# Nanobody edits against a PemK/MazF family toxin

The target was a type II toxin-antitoxin system PemK/MazF family toxin from Acidobacteriota.

Target sequence: MKSSESPRRGEIWHANTGGKRHSVVIISLDARNTSERVTSVLAVPFGSYGSPGPTSKRMEPGETGLPQASFPKAHFISVIEKKDLVERLPRRLSQSQMRELVAMVNRAIDPDAPYDDK

Starting nanobody, numbered sequentially along the chain: QVQLQESGGGLVQPGGSLRLSCAASGFTSTNIVSYWVRQAPEKGLEWVSTISDDGSKIYYADSVKGRFTVSRDNAKNTLYLQMNSLKPEDAAQYYCAKMIPDDDGSFEEYRGQGTQVTVSS

The predicted pose of the binder on its target:
């Protein structure tokens, strides 16, 4: 794989994670993505199975360029080493799709949730 | 072991047709996703078309809809891509691929050596 360019926000990549290949979308800001000093990005993996819900939505191959219907797994936001991004796919999520994805992440981690000490 | 061998590439004029074949052997899973991808010089690997294991789900990239048809022959373990109305932007190395998804969202992917399609007058 040629990787002469840094990953960019909204790009879809195949990554090696845990000894297995995953499809992921880059959600970190491009300042982090393009930094020569920072070795990692934040990404959301796609799953092959699932149901639509507050933190997941079905995306078709025509939307992602992935070969099957895929489900971004907002609860599985991960730090991924740039060296583990092995293949850039040509599709990039639109700004609207990225906004929706980030909204799903926010629902999963809710920055305003009170602590439940009951 | 899974083996995939593409054939049928070649040189055609714009507007011409080609039929690619992909002979497969050694796969043991059900629920295999079969697809074609292509790579032009200095381009990323672009998804072209998908057909599900039972043939019930077929998808095309917008750039090829209406011109390309994916099909399979289960008796021969062969995947086909009929390419009509070829354009210069269709010139690429075409790869047959199969994906075996796992329950955790990971997958194994197998890809052949590719067959070259060249479109020029």
């Amino acid at each position: 794989m040629k990787s002469s360019e840094s990953p960019r926000r909204g790009e879809i990549w195949h990554a090696n994670t845990g000894g297995k290949r995953h499809s992921v979308v880059i959600i970190s800001l491009d300042a982090r993505n393009t930094s020569e000093r920072v070795t990692s990005v934040l990404a959301v993996p796609f799953g092959s199975y699932g149901s639509p819900g507050p933190t997941s939505k079905r995306m078709e191959p025509g939307e992602t360029g992935l070969p099957q219907a895929s489900f971004p797994k907002a609860h599985f936001i991960s730090v991924i080493e740039k060296k583990d991004l092995v293949e850039r796919l040509p599709r990039r999520l639109s700004q609207s799709q990225m906004r929706e994805l980030v909204a799903m992440v926010n629902r999963a981690i809710d920055p305003d949730a009170p602590y439940d000490d009951k | 072991q899974v083996q995939l061998q593409e054939s049928g590439g070649g040189l055609v004029q714009p507007g011409g047709s080609l039929r690619l074949s992909c002979a497969a052997s050694g796969f043991t899973s059900t629920n295999i996703v079969s697809y074609w991808v292509r790579q032009a010089p200095e381009k990323g690997l672009e998804w072209v078309s998908t057909i599900s294991d039972d043939g019930s789900k077929i998808y095309y990239a917008d750039s090829v809809k209406g011109r390309f048809t994916v099909s399979r022959d289960n008796a021969k373990n062969t995947l086909y891509l009929q390419m009509n109305s070829l354009k210069p932007e269709d010139a690429a190395q075409y790869y047959c691929a199969k994906m075996i998804p796992d329950d955790d969202g990971s997958f194994e992917e197998y890809r052949g050596q590719g067959t070259q399609v060249t479109v020029s007058s």

All structures and binding outcomes were computed, with no measurements behind them.

## 1. Binder positions 105, 106 and 107

In this model, aspartate in place of Gly105, alanine in place of Ser106 and methionine in place of Phe107 appeared to leave binding far worse than in the starting design, the first reference. The CDR3 mutant could not be placed reliably. Phe107 had rested against target strand residues His14, Arg21, His22 and Ser23, so losing its ring may have mattered, although no edit was isolated.

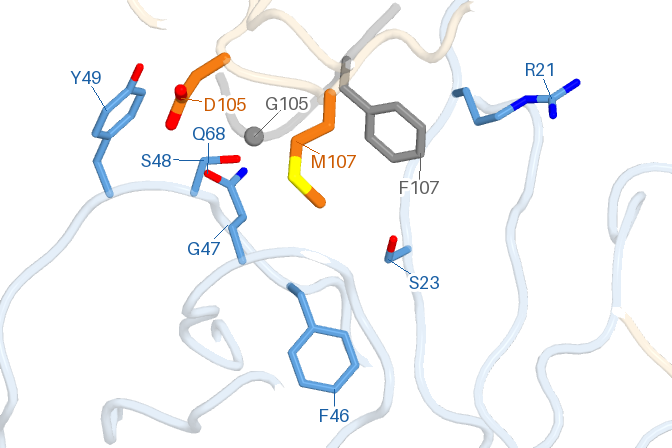
Methionine in place of Phe107 and aspartate in place of Gly105, overlaid on the earlier pose near target Arg21, Ser23 and Phe46, with old side chains gray, new ones orange and target residues blue. In every panel, a dashed line is a polar contact in that particular model; some don't hold up in repeat predictions, and the text doesn't count them.

## 2. Binder position 106

Glutamate in place of Ser106 greatly weakened predicted binding, leaving no dependable pose. Serine had lain against target Lys20 and His22. Although lysine could attract an acid, the site probably suited only a small, neutral side chain.

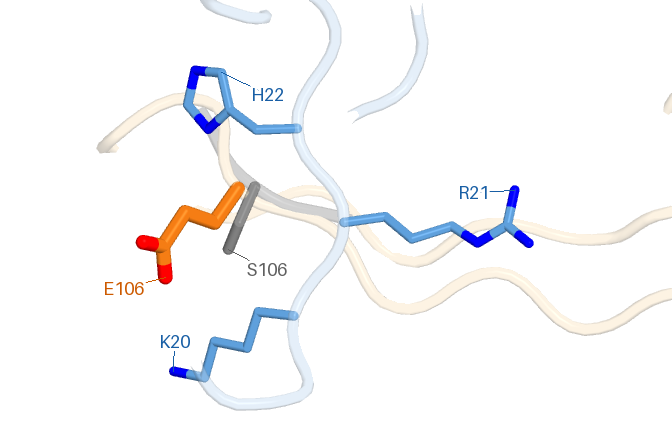
Glutamate in place of Ser106, near target Lys20, Arg21 and His22.

## 3. Binder positions 35, 50 and 59

Arginine in place of Tyr35, serine in place of Thr50 and tryptophan in place of Tyr59 were a large predicted loss for binding. Tyr35 (CDR1) and Thr50 (CDR2) had covered target Pro67, while Tyr59 (CDR2) met target Pro61. The mutant's placement was uncertain, perhaps because this fit around the nonpolar proline rings was disrupted.

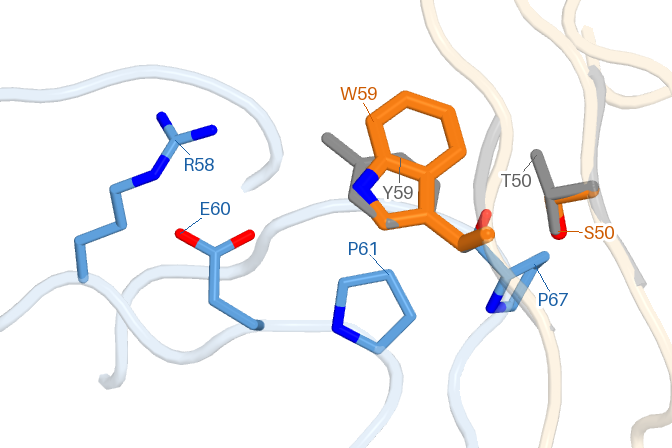
Tryptophan in place of Tyr59 and serine in place of Thr50, overlaid on the earlier pose near target Pro61 and Pro67.

## 4. Binder position 101

Leucine in place of Pro101 appeared to leave the modelled nanobody better at binding. The CDR3 proline had only grazed target Ser48, Tyr49 and Gln68, whereas leucine packed against Gln68, probably through its longer reach. This mutant became the reference.

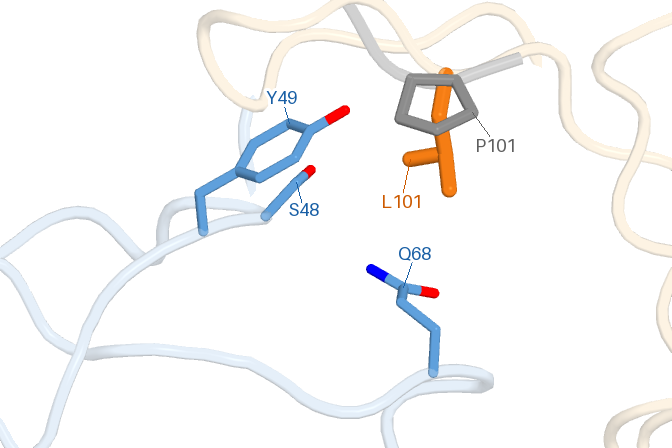
Leucine in place of Pro101, near target Ser48, Tyr49 and Gln68.

## 5. Binder position 50

Tyrosine in place of Thr50 sharply weakened computed binding, and no credible pose emerged. Threonine had both packed against target Pro67 and hydrogen-bonded to its backbone. A bulky ring presumably could not reproduce that close fit.

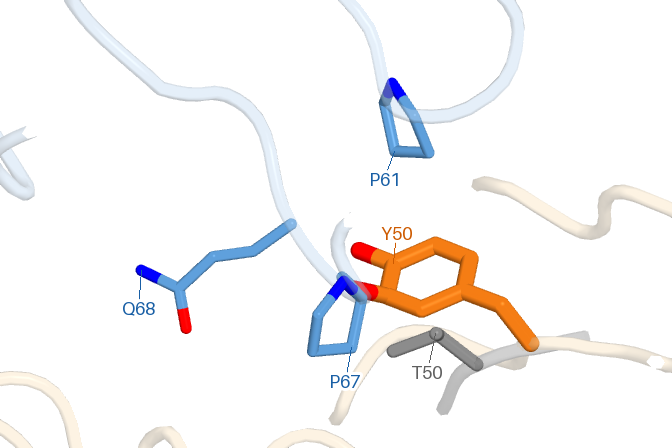
Tyrosine in place of Thr50, near target Pro61, Pro67 and Gln68.

## 6. Binder positions 99 and 106

Arginine in place of Met99 and alanine in place of Ser106 were a predicted gain for binding. In CDR3, arginine preserved methionine's packing against target Pro67 and added a hydrogen bond to target His14, while alanine kept serine's contacts with target Lys20 and His22. Salt bridges from binder Asp104 to target Lys20 and binder Arg111 to target Glu87 disappeared. Neither edit could be credited alone, and both entered the reference.

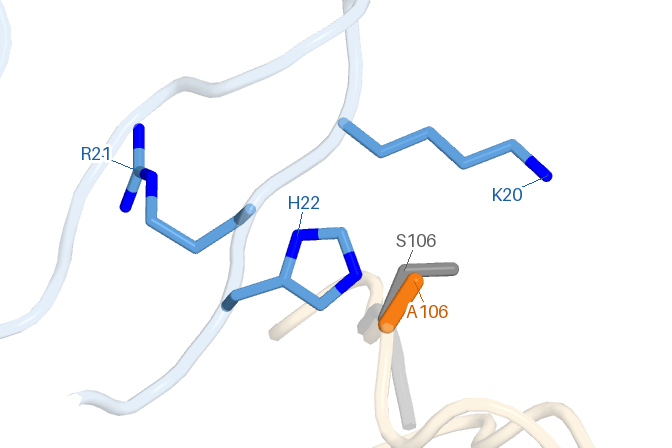
Alanine in place of Ser106, near target Lys20, Arg21 and His22.

## 7. Binder positions 33 and 102

In this model, isoleucine in place of Val33 and leucine in place of Asp102 left binding about the same. The CDR1 isoleucine reached target Pro67 as well as Gln68. The CDR3 leucine gave up aspartate's salt bridge to target Lys20 and backbone hydrogen bond to target Ser48, while binder Arg111 regained its bridge to target Glu87. These changes may have cancelled out, and neither edit was kept.

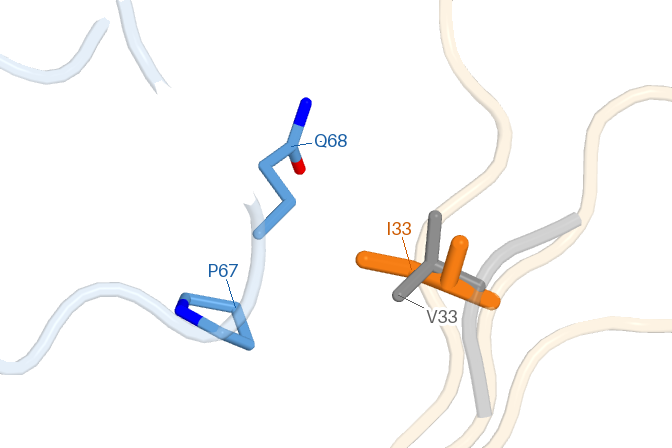
Isoleucine in place of Val33, near target Pro67 and Gln68.

## 8. Binder positions 53, 102 and 105

Arginine in place of Asp53, leucine in place of Asp102 and threonine in place of Gly105 improved predicted binding. Where glycine had merely skimmed the target, threonine hydrogen-bonded to its His22 and packed against its Pro45 and Phe76. Leucine replaced the salt bridge to target Lys20 with packing, and position 53 in CDR2 had no lasting contact before or after.

Binder Arg99 and Asp104 gained hydrogen bonds to target Ser23 and Ser48, respectively. Hydrogen bonds to target Arg58 and Lys73 were lost, as was binder Leu101's packing against target Gln68. All three edits entered the reference.

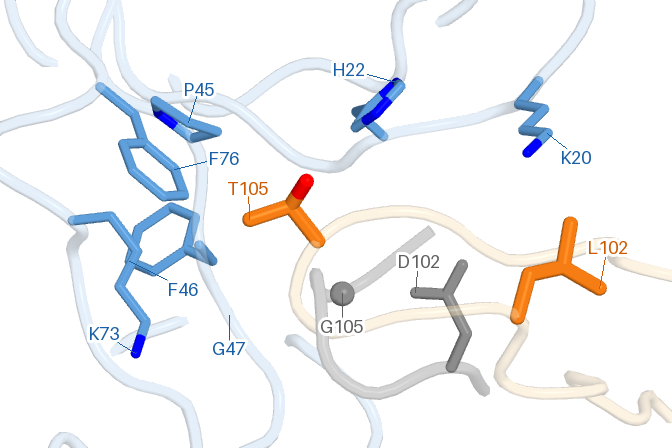
Threonine in place of Gly105 and leucine in place of Asp102, near target Lys20, His22, Pro45 and Phe76.

## 9. Binder position 33

Isoleucine in place of Val33 was roughly binding-neutral in the prediction. Valine had packed against target Gln68, whereas isoleucine only brushed target Pro67 and Gln68. A similar branched, nonpolar residue seemed tolerable, but the reference kept valine.

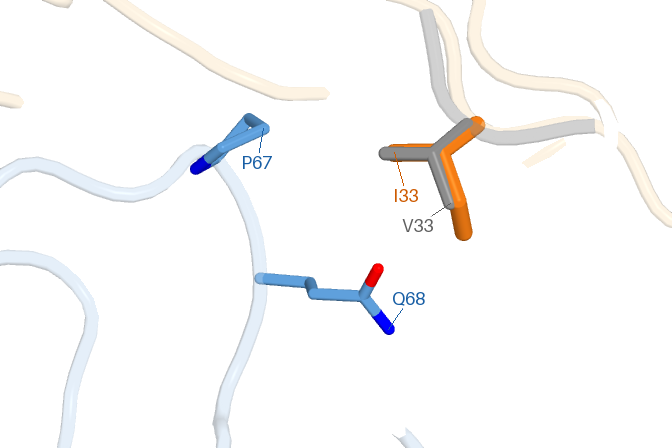
Isoleucine in place of Val33, beside target Pro67 and Gln68.

## 10. Binder positions 50 and 104

Arginine in place of Thr50 and leucine in place of Asp104 appeared to leave the modelled nanobody far worse at binding, without a trustworthy pose. Asp104 in CDR3 had hydrogen-bonded to the backbone of target Ser48 and Tyr49 and formed a salt bridge with target Lys73. A leucine side chain could do neither, but arginine may also have crowded target Pro67, so the cause remained unresolved.

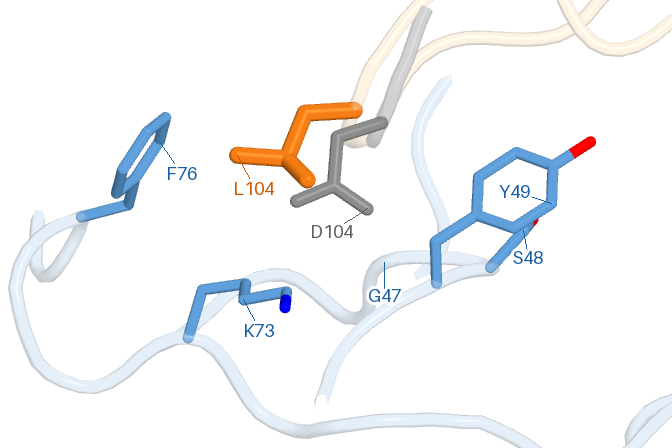
Leucine in place of Asp104, near target Ser48, Tyr49 and Lys73.

## 11. Binder positions 35 and 107

Leucine in place of Tyr35 and tryptophan in place of Phe107 greatly weakened predicted binding. Leucine still met target Pro67, and tryptophan kept phenylalanine's contacts while adding a hydrogen bond to target Ser23. However, binder Arg99 lost its bonds to target His14 and Ser23, and packing against target Gln68 passed from binder Val33 to Tyr59. Either edit may have disturbed its neighbours.

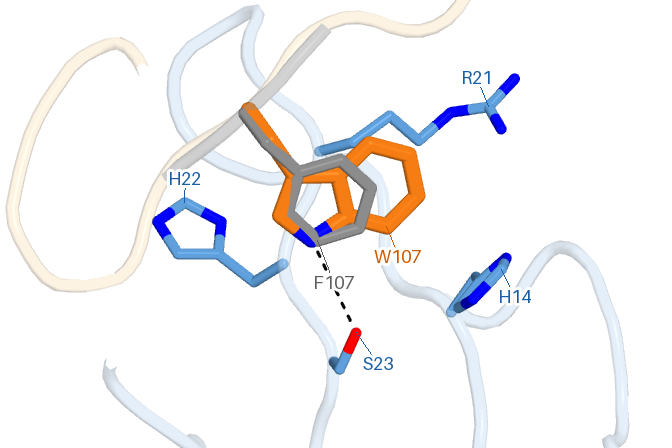
Tryptophan in place of Phe107, near target His14, Arg21, His22 and Ser23.

## 12. Binder position 105

Glycine in place of Thr105 was a computed loss for binding. The reversion removed the hydrogen bond to target His22 and the packing against target Pro45 and Phe76. Binder Arg99, Leu102 and Asp104 also lost contacts with target Ser23, Lys20 and Ser48, respectively. This isolated a contribution from threonine and suggested that it also steadied CDR3.

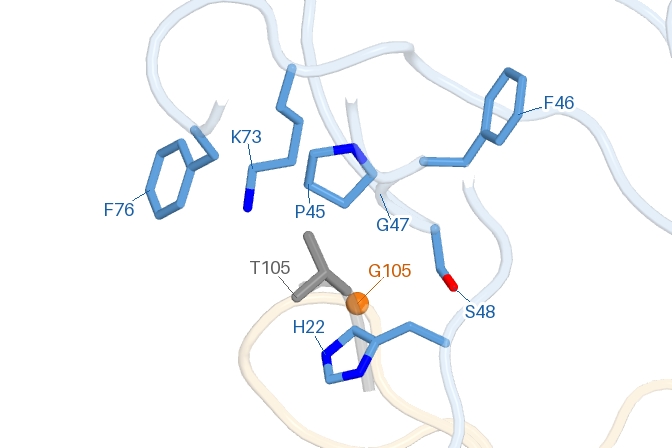
Glycine in place of Thr105, near target His22, Pro45 and Phe76.

## 13. Binder positions 50 and 109

In this model, methionine in place of Thr50 and leucine in place of Glu109 left binding far worse, with the complex poorly defined. Methionine lacked threonine's hydroxyl for the backbone of target Pro67, and leucine lacked the charge that had paired this CDR3 position with target Arg21. Either loss could have been responsible.

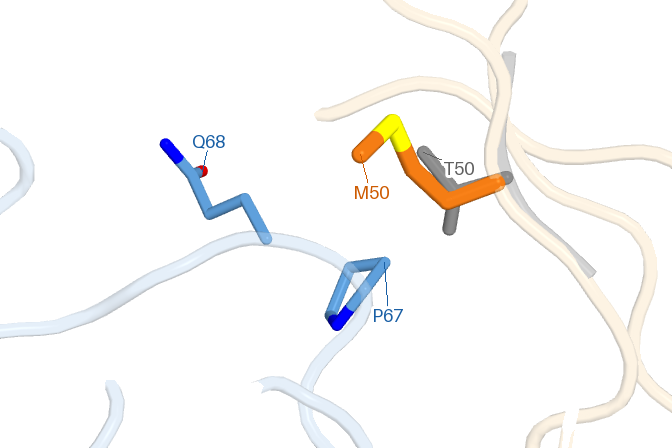
Methionine in place of Thr50, overlaid on the earlier pose near target Pro67 and Gln68.

## 14. Binder positions 101, 107 and 109

Tryptophan in place of Leu101, serine in place of Phe107 and lysine in place of Glu109 severely weakened predicted binding. No reliable pose was found. Leu101 had made only glancing contact, but serine removed the ring lying against target His14, Arg21 and His22, and lysine may have repelled Arg21. Their effects could not be separated.

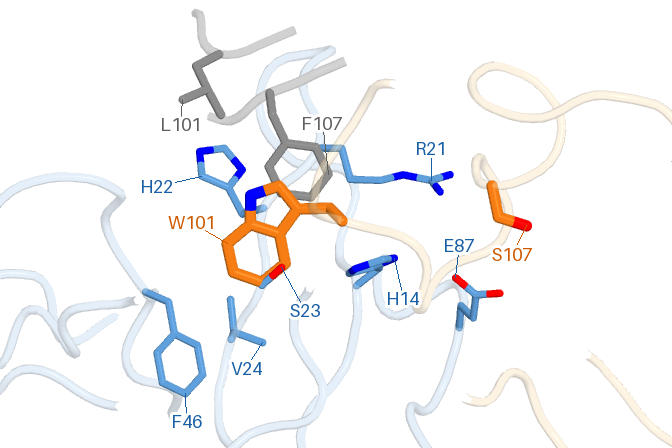
Tryptophan in place of Leu101 and serine in place of Phe107, overlaid on the earlier pose near target His14, Arg21 and His22.

## 15. Binder positions 99 and 105

Methionine in place of Arg99 and aspartate in place of Thr105 were a predicted loss for binding. Methionine still touched target Pro67 but lacked arginine's bonds to target His14 and Ser23. Aspartate exchanged threonine's contacts for packing against target Gly47 and a salt bridge with target Lys73, while binder Asp104 lost its bonds to target Ser48. The new charge pair apparently did not compensate.

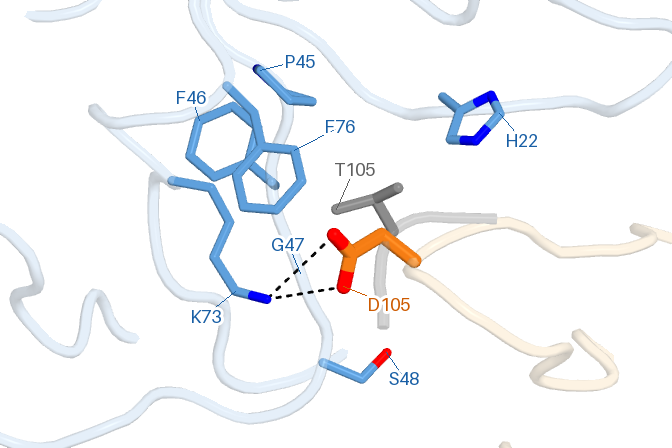
Aspartate in place of Thr105, near target His22, Gly47 and Lys73.

## 16. Binder position 59

Lysine in place of Tyr59 appeared to leave the modelled nanobody no better or worse at binding. Packing against target Pro61 gave way to a salt bridge with target Glu60, seemingly an even trade. The reference kept tyrosine.

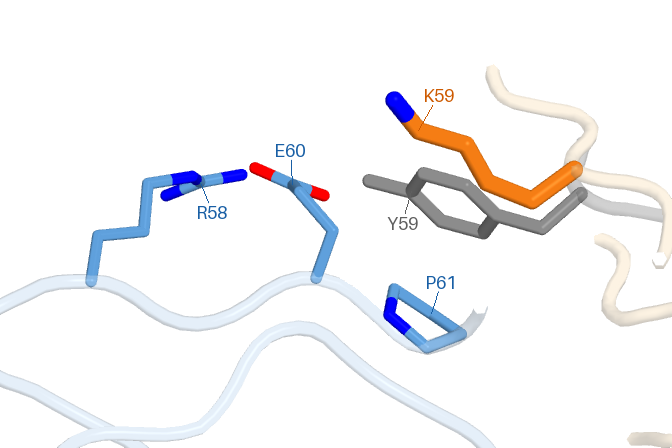
Lysine in place of Tyr59, near target Arg58, Glu60 and Pro61.

## 17. Binder position 33

Glutamine in place of Val33 weakened computed binding. Valine's packing against target Gln68 dwindled to a faint contact, although binder Asp104 gained packing against target Gly47. A flexible, polar side chain probably filled this site less well than valine or isoleucine.

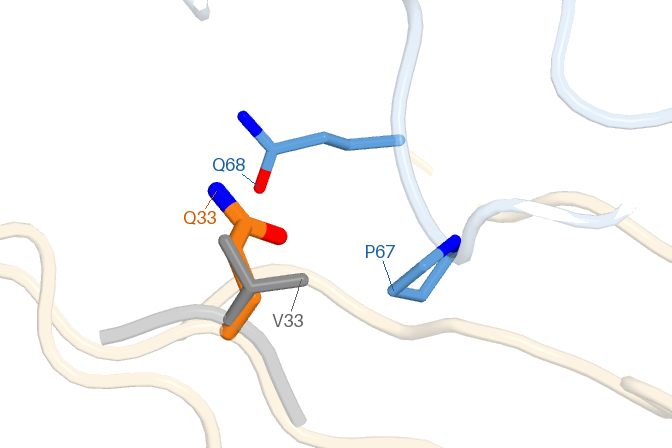
Glutamine in place of Val33, near target Pro67 and Gln68.

## 18. Binder positions 105 and 106

Aspartate in place of Thr105 and serine in place of Ala106 were a predicted loss for binding. Serine kept alanine's contacts, whereas aspartate left target His22, Pro45 and Phe76 for Gly47, Ser48 and Lys73. Binder Asp104 gained a salt bridge to target Lys20 but lost its bonds to target Ser48, and binder Arg99 released target Ser23. Losing threonine seemed the likelier cause, consistent with mutants 12 and 15.

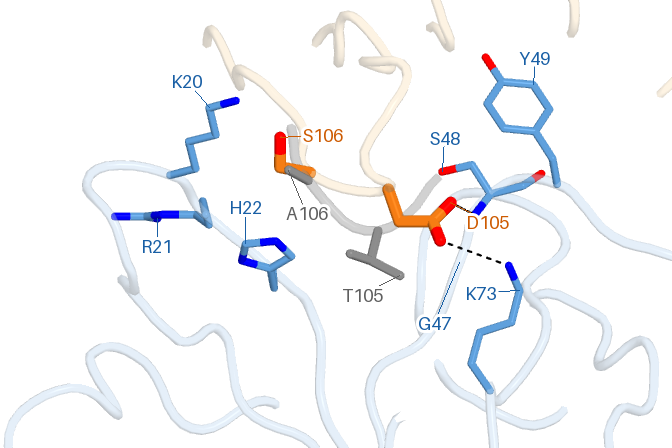
Aspartate in place of Thr105 and serine in place of Ala106, near target Lys20, His22, Ser48 and Lys73.

## Final design and target preferences

Mutant 8 was the best design, with far better predicted binding than the start and a confidently modelled interface. Its accumulated edits were Arg53, Arg99, Leu101, Leu102, Thr105 and Ala106.

Final sequence: QVQLQESGGGLVQPGGSLRLSCAASGFTSTNIVSYWVRQAPEKGLEWVSTISRDGSKIYYADSVKGRFTVSRDNAKNTLYLQMNSLKPEDAAQYYCAKRILLDDTAFEEYRGQGTQVTVSS

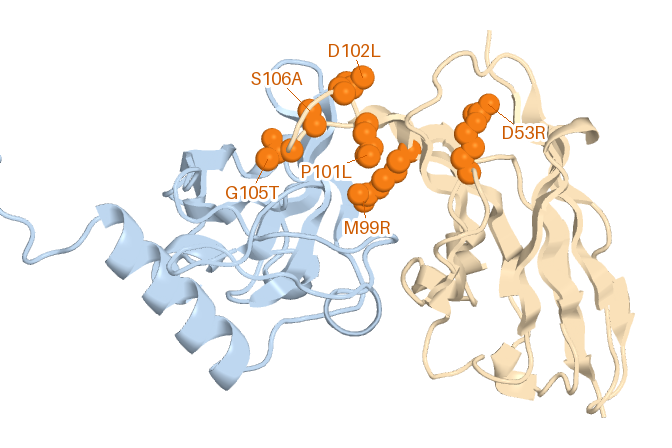
The final complex, with the target pale blue, the binder pale orange and side chains differing from the start as orange spheres.

Around target Pro67 and Gln68, the predictions favored a binder with hydrogen-bonding Thr50, aromatic Tyr35 and framework Trp47, and a branched, nonpolar residue at 33. Nearby position 59 accepted tyrosine or lysine.

In CDR3, they favored Arg99 reaching target His14 and Ser23, Asp104 engaging target Ser48, Tyr49 and Lys73, and Thr105 offering both a hydroxyl and a small nonpolar surface. A small residue at 106, phenylalanine at 107 and an acid at 109 matched the target strand around Arg21. Leucine was preferred to proline at 101, whereas Arg53 and Leu102 had no isolated benefit.

The predictions disfavored tyrosine at binder position 50, glutamine at 33, glycine or probably aspartate at 105, and glutamate at 106. Every mutant replacing binder Tyr35, Thr50, Asp104, Phe107 or Glu109 fared far worse, although most carried several edits. New salt bridges did not reliably improve predicted binding when they displaced existing packing and hydrogen bonds.